Our target is a DUF302 domain-containing protein from the Streptomycetaceae, possibly just one domain of the full protein.

Here is its sequence: MSTGTSAGDPEGVVTVTSPFSVEETVERILRTAEGAGMTVFAVIDHAAGARGAGLRMNPATLVVVGSPKAGTPAMVSRPVLALELPLRVLVWQDDGQQVRVSRQDTGGWADRFGLPEELLAPLSGGARLVGTALTG

We start from this 82-residue minibinder: SEPVRKEESSFENVSPEEVLERLKKKYGNAKPVKSFYGIPYVMIPDVEDENGNLYDAFAKIFRDEDGDVVLRLRFWLIEEAQ

A model of the two together, with the target as the first chain:
Amino acid sequence: MSTGTSAGDPEGVVTVTSPFSVEETVERILRTAEGAGMTVFAVIDHAAGARGAGLRMNPATLVVVGSPKAGTPAMVSRPVLALELPLRVLVWQDDGQQVRVSRQDTGGWADRFGLPEELLAPLSGGARLVGTALTG
Amino acid sequence: SEPVRKEESSFENVSPEEVLERLKKKYGNAKPVKSFYGIPYVMIPDVEDENGNLYDAFAKIFRDEDGDVVLRLRFWLIEEAQ
Repeated sequence: MSTGTSAGDPEGVVTVTSPFSVEETVERILRTAEGAGMTVFAVIDHAAGARGAGLRMNPATLVVVGSPKAGTPAMVSRPVLALELPLRVLVWQDDGQQVRVSRQDTGGWADRFGLPEELLAPLSGGARLVGTALTG
Repeated sequence: SEPVRKEESSFENVSPEEVLERLKKKYGNAKPVKSFYGIPYVMIPDVEDENGNLYDAFAKIFRDEDGDVVLRLRFWLIEEAQ
């Protein structure tokens, strides 16, 4: 069973809880993405960025992941969708020490961007990526 | 459900870039992941140990609180030796 969804998510964001550390959760996401043939474009360690600026924050690491094959048809039809791509998965620790995984919720994109579900279906893999990474 | 093996090495007077280059020489299939804050994260598929066990390895290169460069490897078992 997947971990519970966090109450109070901003619109367009889905958050679940990870039973693993931030670093281990990131590794699981990277392994799962590679195994699924997805491209990992970047990993952004925001807490490291904050330290470099002389500031502190809880761990928060963004994994930028996707496939040009999956996203290009939708972007050709609606170029502004490129603001939302590649997909992103944020692994972060809250003030209660709980590790959270947040991702974009693509469920409303058909209406928001005026696109048929057929063009968006290849972009719905974020939930599967996170779910698989947190299982087993 | 966790990495089965973890290794750490510390380096004095060696840059993160040099540690990355040493890692890439040791593992020809290492895949550095772009990092916007300068500390590389490296994926290394299909690492075989001396007993024939096969792993995916993940390497993180960072500075500890003393300023030393640390290479941390975590290994995820794919297949035990036959």

The target's site has two main parts. A helix presents the charged Glu23, Glu24, Glu27, Arg28, Arg31 and Glu34 around the hydrophobic Val26 and Leu30. Beside it, a largely hydrophobic strand runs from Val40 to Asp45. The binder lays a sheet against the helix and a loop along the strand.

Every structure and binding effect here is a prediction from evaluating modelled interfaces, not a measurement. All substitutions are in the binder, and each mutant is built on and compared with the best design so far.

## Mutant 1

We change Pro3 to Val and Lys34 to Pro. Pro3 rests against target Glu24, while Lys34 shares a backbone hydrogen bond with target Val43.

This mutant comes out ahead in the prediction, so we keep both substitutions. Pro34 preserves the hydrogen bond and adds packing against target Phe41, whereas Val3 only grazes the helix. Proline may also stiffen the loop, though the two effects aren't separated.

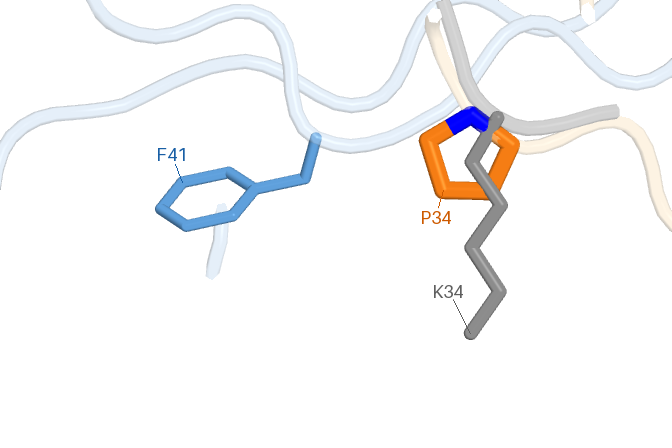
Lys34 to Pro beside target Phe41, with the old side chain gray, the new one orange and the target blue. Here and below, any dashes link polar atoms that lie close in one sampled model; some don't hold up in repeat predictions, and the text doesn't count them.

## Mutant 2

Next come Ile39 to Val, Phe58 to Arg, Arg74 to Tyr and Trp76 to Phe. Ile39 has no steady contact. Phe58 covers target Glu27, Leu30 and Arg31; Arg74 forms salt bridges with Glu23 and Glu27; and Trp76 lies along the helix, hydrogen-bonding to Glu27.

The set is predicted to impair binding. Arg58 pairs with target Glu27 but leaves Leu30 and Arg31, Tyr74 makes no salt bridge, and Phe76 loses the hydrogen bond. The new ion pair apparently cannot repay those losses.

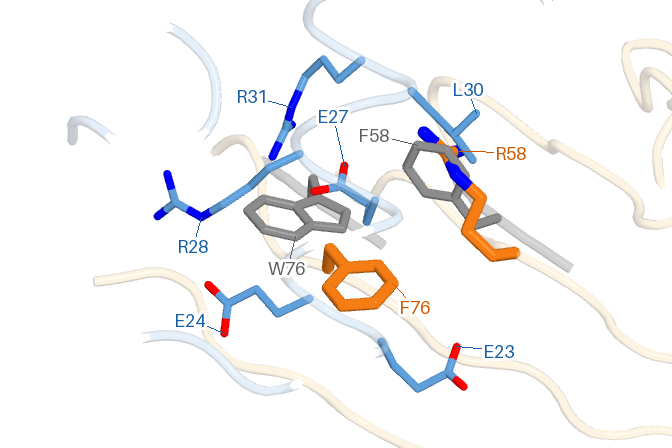
Trp76 to Phe and Phe58 to Arg, with target Glu27, Leu30 and Arg31.

## Mutant 3

Here we try Pro34 to Asp, Tyr37 to Trp, Tyr41 to Trp and Asp56 to Glu. On the target, Pro34 holds Phe41 and Val43, Tyr37 lies around Ile44 and Gly49, Tyr41 touches Leu30 and Val43, and Asp56 pairs with Arg31.

The prediction puts this mutant behind. Both tryptophans pack, and Glu56 keeps the salt bridge, but Asp34 loses the packing and backbone bond. A carboxylate probably suits this hydrophobic strand poorly.

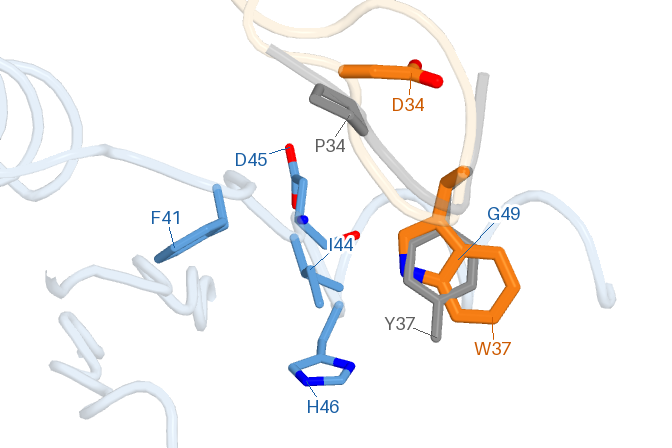
Tyr37 to Trp and Pro34 to Asp, with target Phe41, Ile44 and Asp45.

## Mutant 4

Now take Val33 to Leu, Phe36 to Ala, Phe58 to Met and Leu73 to Ile. Val33 touches target Val40 and Ala42, Phe36 touches Ile44, and Phe58 covers the helix around Leu30. Leu73 has no steady contact.

Together they are predicted to improve binding, and all are carried forward. Leu33 reaches target Leu30 and Glu34, Ala36 adds a backbone hydrogen bond to Val43, and Met58 keeps phenylalanine's partners. Binder Arg72 also picks up target Glu27. Perhaps removing the ring at 36 lets the loop settle against the strand, but no substitution can claim the gain alone.

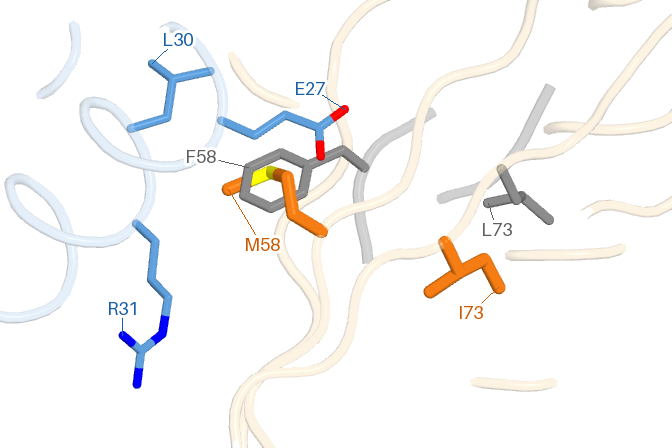
Phe58 to Met and Leu73 to Ile, with target Glu27, Leu30 and Arg31.

## Mutant 5

This mutant combines Ser1 to Met, Ile39 to Val and Trp76 to Phe. Ser1 skims the target, Ile39 stays clear, and Trp76 now lies against target Arg28 and Arg31.

The substitutions are predicted to be tolerated, with no real gain, so we don't keep them. Met1 and Val39 find no steady partner. Phe76 touches both arginines and Glu27, suggesting that a smaller ring suffices.

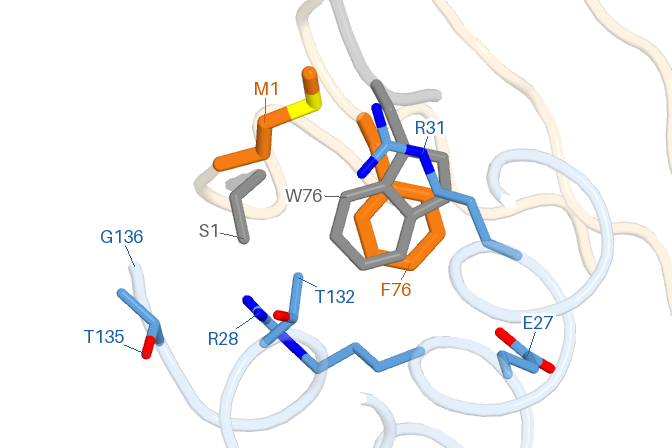
Trp76 to Phe and Ser1 to Met, with target Glu27, Arg28, Arg31 and Gly136.

## Mutant 6

We pair Arg74 to Tyr with Trp76 to Phe. Arg74 currently forms salt bridges with target Glu24 and Glu27, next to Trp76 on the target's arginines.

This pair falls far behind in the prediction. Tyr74 still touches both glutamates, but the salt bridges are gone. Since Phe76 was tolerated in mutant 5, the likely cause is a ring that leaves these acids without a polar partner.

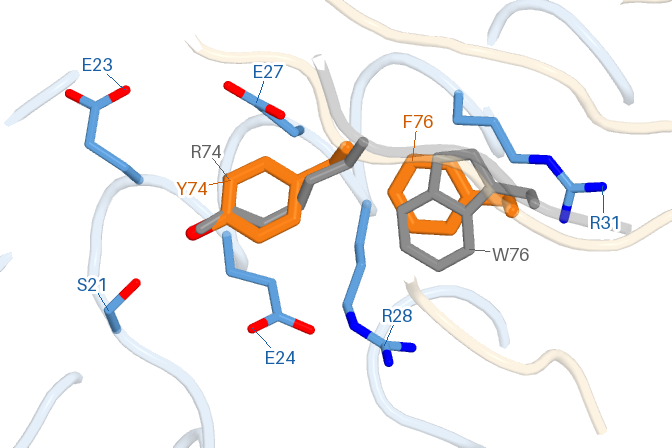
Arg74 to Tyr and Trp76 to Phe, with target Glu24, Glu27, Arg28 and Arg31.

## Mutant 7

Consider Lys60 to Glu, Arg72 to Tyr and Arg74 to Gln. Lys60 grazes target Glu27, and the arginines engage the cluster of Glu23, Glu24 and Glu27.

The combination is predicted to be severely damaging. Glu60 and Tyr72 have no steady contact, Gln74 hardly reaches Glu27, and binder Asp56 loses target Arg31. Stripping positive charge and adding an acid opposite an acidic patch probably undermines the whole sheet's fit.

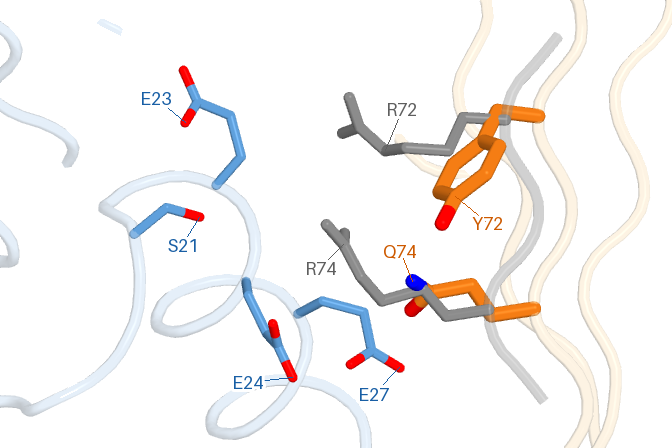
Arg74 to Gln and Arg72 to Tyr, with target Glu23, Glu24 and Glu27.

## Mutant 8

We turn to Ser1 to Asp, Pro34 to Leu and Met58 to Tyr. Ser1 is peripheral, Pro34 sits against target Val40 and Phe41, and Met58 covers Glu27, Leu30 and Arg31.

Predicted binding is strongly impaired. Asp1 has no steady partner, and Tyr58 matches methionine's contacts. Leu34 keeps its backbone bond but loses proline's packing, and binder Ala36 lets go of target Val43. That suggests a disturbed loop, without clearing the other substitutions.

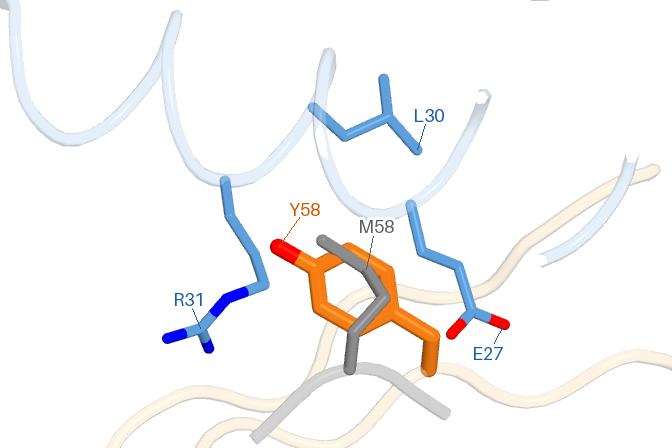
Met58 to Tyr, with target Glu27, Leu30 and Arg31.

## Mutant 9

Within the loop, we change Pro34 to Tyr and Tyr37 to Leu. Pro34 holds the target strand, and Tyr37 spans target Ile44, Asp45, Ala48 and Gly49.

The mutant comes out far behind in the prediction. Tyr34 only brushes the strand, Leu37 retains just Asp45, and the backbone bonds from 34 and 36 to target Val43 disappear. The loop seems to lose its hold at both ends.

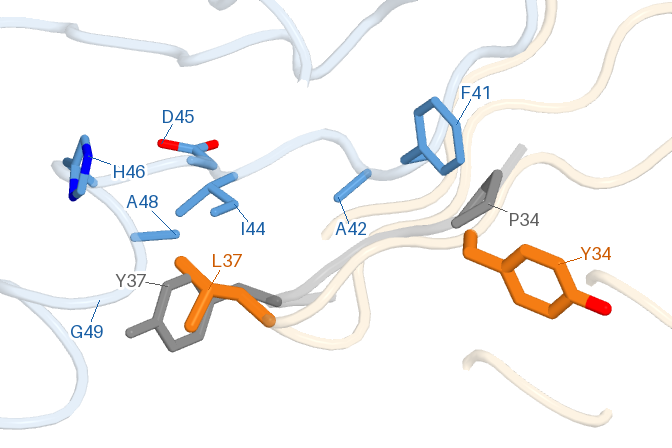
Tyr37 to Leu and Pro34 to Tyr, with target Phe41, Ile44, Asp45 and Gly49.

## Mutant 10

Next are Ser1 to Gln, Asp56 to Gln and Lys60 to Asp. Ser1 and Lys60 make glancing contacts, while Asp56 pairs with target Arg31.

These are predicted to impair binding. Gln1 reaches Arg31, but Gln56 loses it, and Asp60 sits near target Glu23. The binder's Lys31 and Arg72 also lose salt bridges, so poorer charge matching is a plausible explanation.

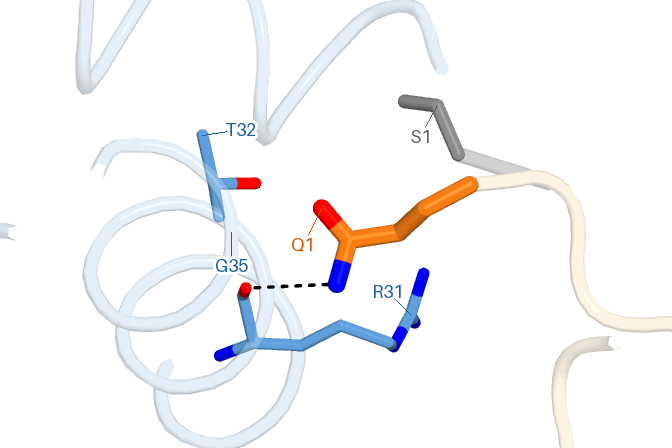
Ser1 to Gln near target Arg31, Thr32 and Gly35, with the old binder overlaid on the new pose.

## Mutant 11

Here we have Glu2 to Ser, Leu33 to Ile, Arg74 to Phe and Trp76 to Phe. On the target, Glu2 grazes Gly136, Leu33 touches Leu30 and Glu34, Arg74 pairs with Glu24 and Glu27, and Trp76 covers Arg28 and Arg31.

The predicted damage is large. Ser2 merely brushes target Arg28, Ile33 shifts to Val40, Phe74 touches only Glu23, and Phe76 only Glu27. Again, a ring at 74 probably fails to satisfy the glutamates.

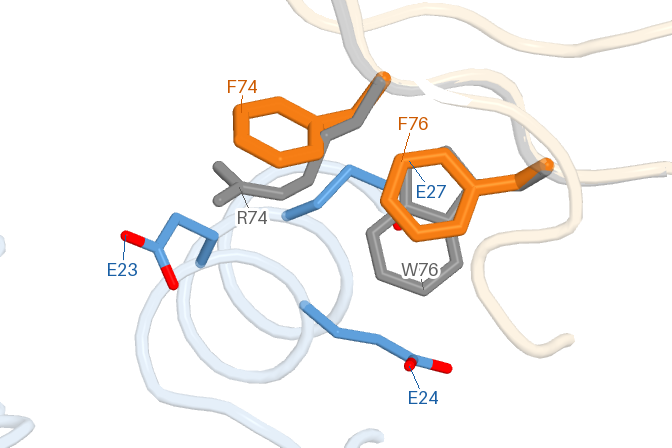
Arg74 to Phe and Trp76 to Phe by target Glu23, Glu24 and Glu27, with the old binder overlaid on the new pose.

## Mutant 12

Now we try Glu2 to Arg, Leu33 to Met and Arg74 to His. As before, the originals meet the target at Gly136, around Leu30, and at Glu24 and Glu27, respectively.

The prediction is about level, and the best design so far stands. Arg2 has no steady contact, and Met33 keeps target Leu30. His74 hydrogen-bonds to target Glu27, as does Trp76. Such bonds may compensate for lost salt bridges, so arginine at 74 isn't indispensable.

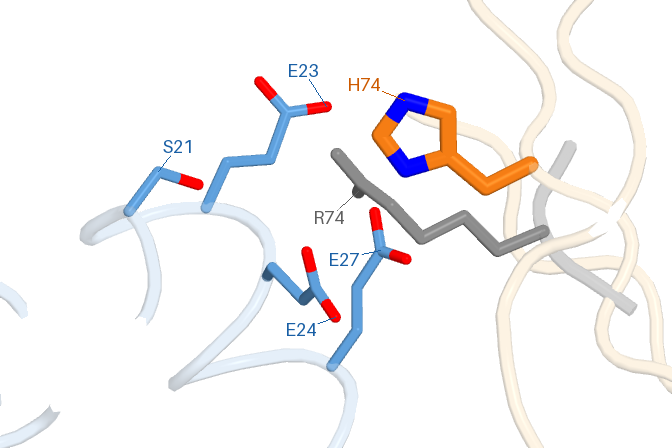
Arg74 to His, with target Glu23, Glu24 and Glu27.

## Mutant 13

Take Glu2 to Lys, Met58 to Glu, Arg74 to Tyr and Trp76 to Phe. Glu2 skims target Gly136, and the others cover the target helix from Glu24 to Arg31.

This set is predicted to be highly damaging. No reliable pose emerges, so we can't describe new contacts. It includes mutant 6's unfavorable pair, and an acid at 58 could also repel target Glu27.

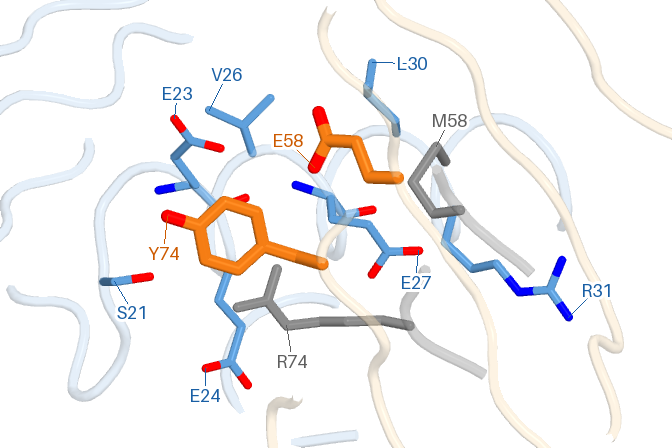
Met58 to Glu and Arg74 to Tyr, with target Glu24, Glu27, Leu30 and Arg31.

## Mutant 14

Back in the loop, we make Lys31 to Met, Pro34 to Phe and Ser35 to Trp. Lys31 pairs with target Glu34, Pro34 lies on the target strand, and Ser35 grazes its Val43.

The prediction leaves this mutant far behind, and its placement on the target is uncertain. Methionine cannot form the salt bridge, and adjacent bulky rings may crowd the loop off the strand.

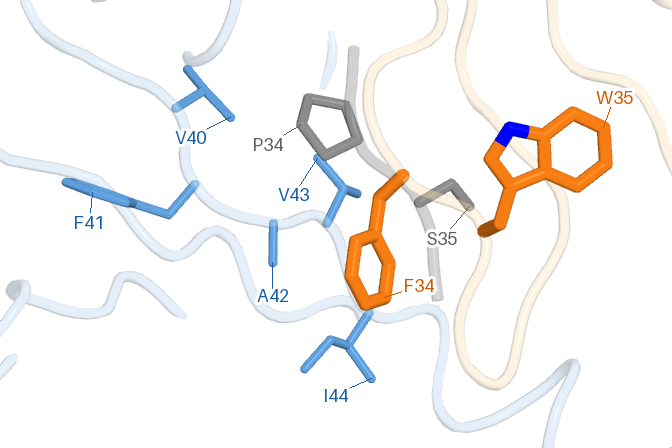
Pro34 to Phe and Ser35 to Trp, with target Val40 through Ile44.

## Mutant 15

We combine Glu2 to Asp, Val3 to Ile and Trp76 to Phe. Glu2 and Val3 make only light contacts, and Trp76 rests on target Arg28 and Arg31.

The combination is predicted to be advantageous and becomes the best design so far. Asp2 forms salt bridges with both arginines and packs against target Gly136. Ile3 has no steady contact, and Phe76 behaves as in mutant 5. The shorter acid is the likeliest contributor, though it isn't tested alone.

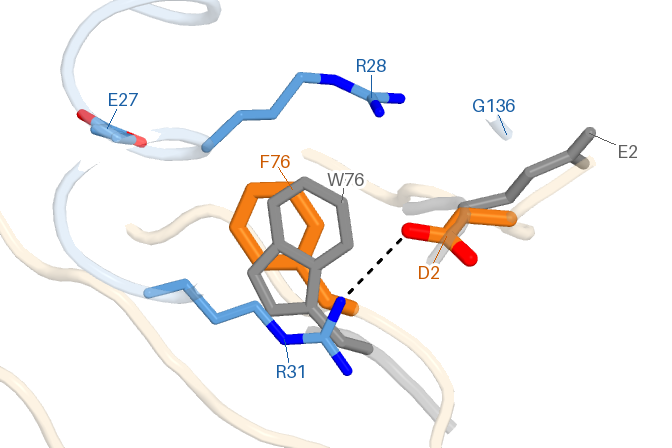
Trp76 to Phe and Glu2 to Asp, with target Glu27, Arg28, Arg31 and Gly136.

## Mutant 16

Next come Ser1 to Met, Ser15 to Thr and, in the binder's helix, Leu23 to Ala. None of the originals steadily touches the target.

The mutant is predicted to impair binding sharply. The replacements make no steady contacts either, so the interface doesn't explain this. Shrinking Leu23 might weaken the binder's own fold.

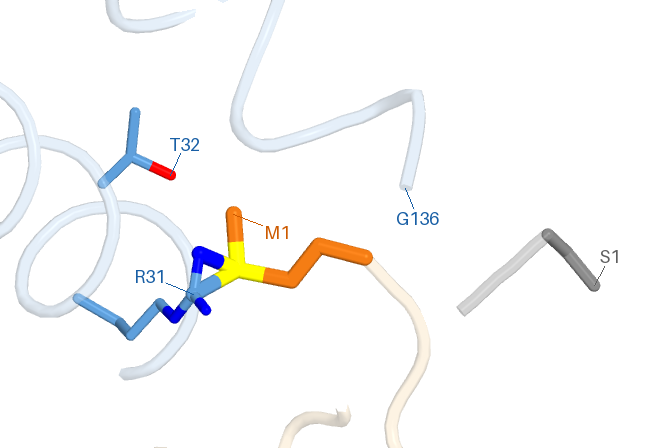
Ser1 to Met, with target Arg31, Thr32 and Gly136 and the old binder overlaid on the new pose.

## Mutant 17

Here we change Val4 to Ala, Asp56 to Glu and Phe76 to Gln. Val4 brushes the target helix, Asp56 pairs with its Arg31, and Phe76 covers Glu27, Arg28 and Arg31.

This mutant lands far behind in the prediction. Glu56 keeps the salt bridge, but Ala4 loses touch and Gln76 scarcely reaches Arg31. Losing a flat ring against the arginines is probably part of the cost.

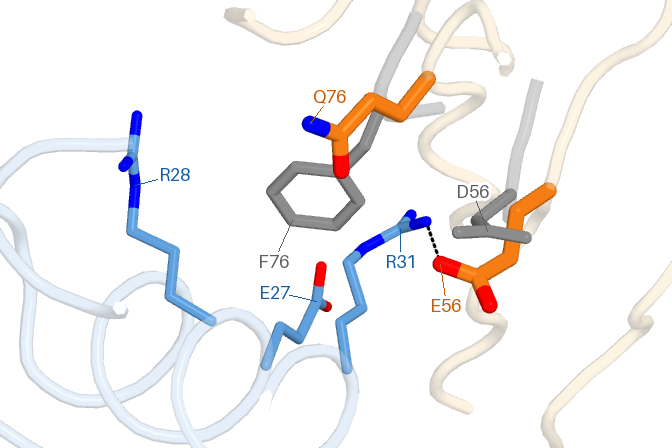
Phe76 to Gln and Asp56 to Glu, with target Glu27, Arg28 and Arg31.

## The resulting design

The best design overall is mutant 15, which also carries the substitutions of mutants 1 and 4. It comes out far ahead of the start in the prediction, with a confidently modelled interface.

Its sequence is: SDIVRKEESSFENVSPEEVLERLKKKYGNAKPLPSAYGIPYVMIPDVEDENGNLYDAMAKIFRDEDGDVVLRIRFFLIEEAQ

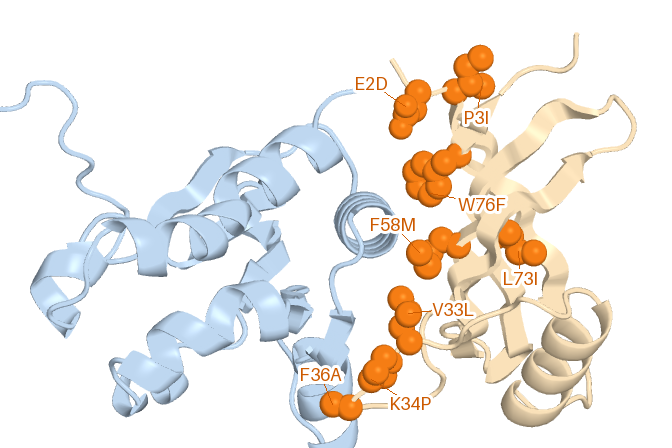
The final complex, with the target pale blue, the binder pale orange and side chains that differ from the start as orange spheres.

## What this target wants

Along the target helix, the predictions favor matched charges. Binder Arg72 and Arg74 face target Glu23, Glu24 and Glu27, with histidine tolerated at 74 in one combination. Binder Asp2 meets target Arg28 and Arg31, an acid at 56 also pairs with Arg31, and binder Lys31 meets target Glu34. Between these, the favored design covers target Leu30 with Leu33, Tyr41 and Met58, and lays an aromatic ring at 76 against the arginines.

Along the target strand, the predictions favor Pro34 and a small Ala36, both backbone-bonded to target Val43, followed by Tyr37 over target Ile44 and Gly49.

They argue against replacing Pro34, putting tyrosine or phenylalanine at 74, charging position 58, placing acids at 60, or giving up the ring at 37 or 76. Most of that evidence comes from combined substitutions, and even residues away from the interface deserve care.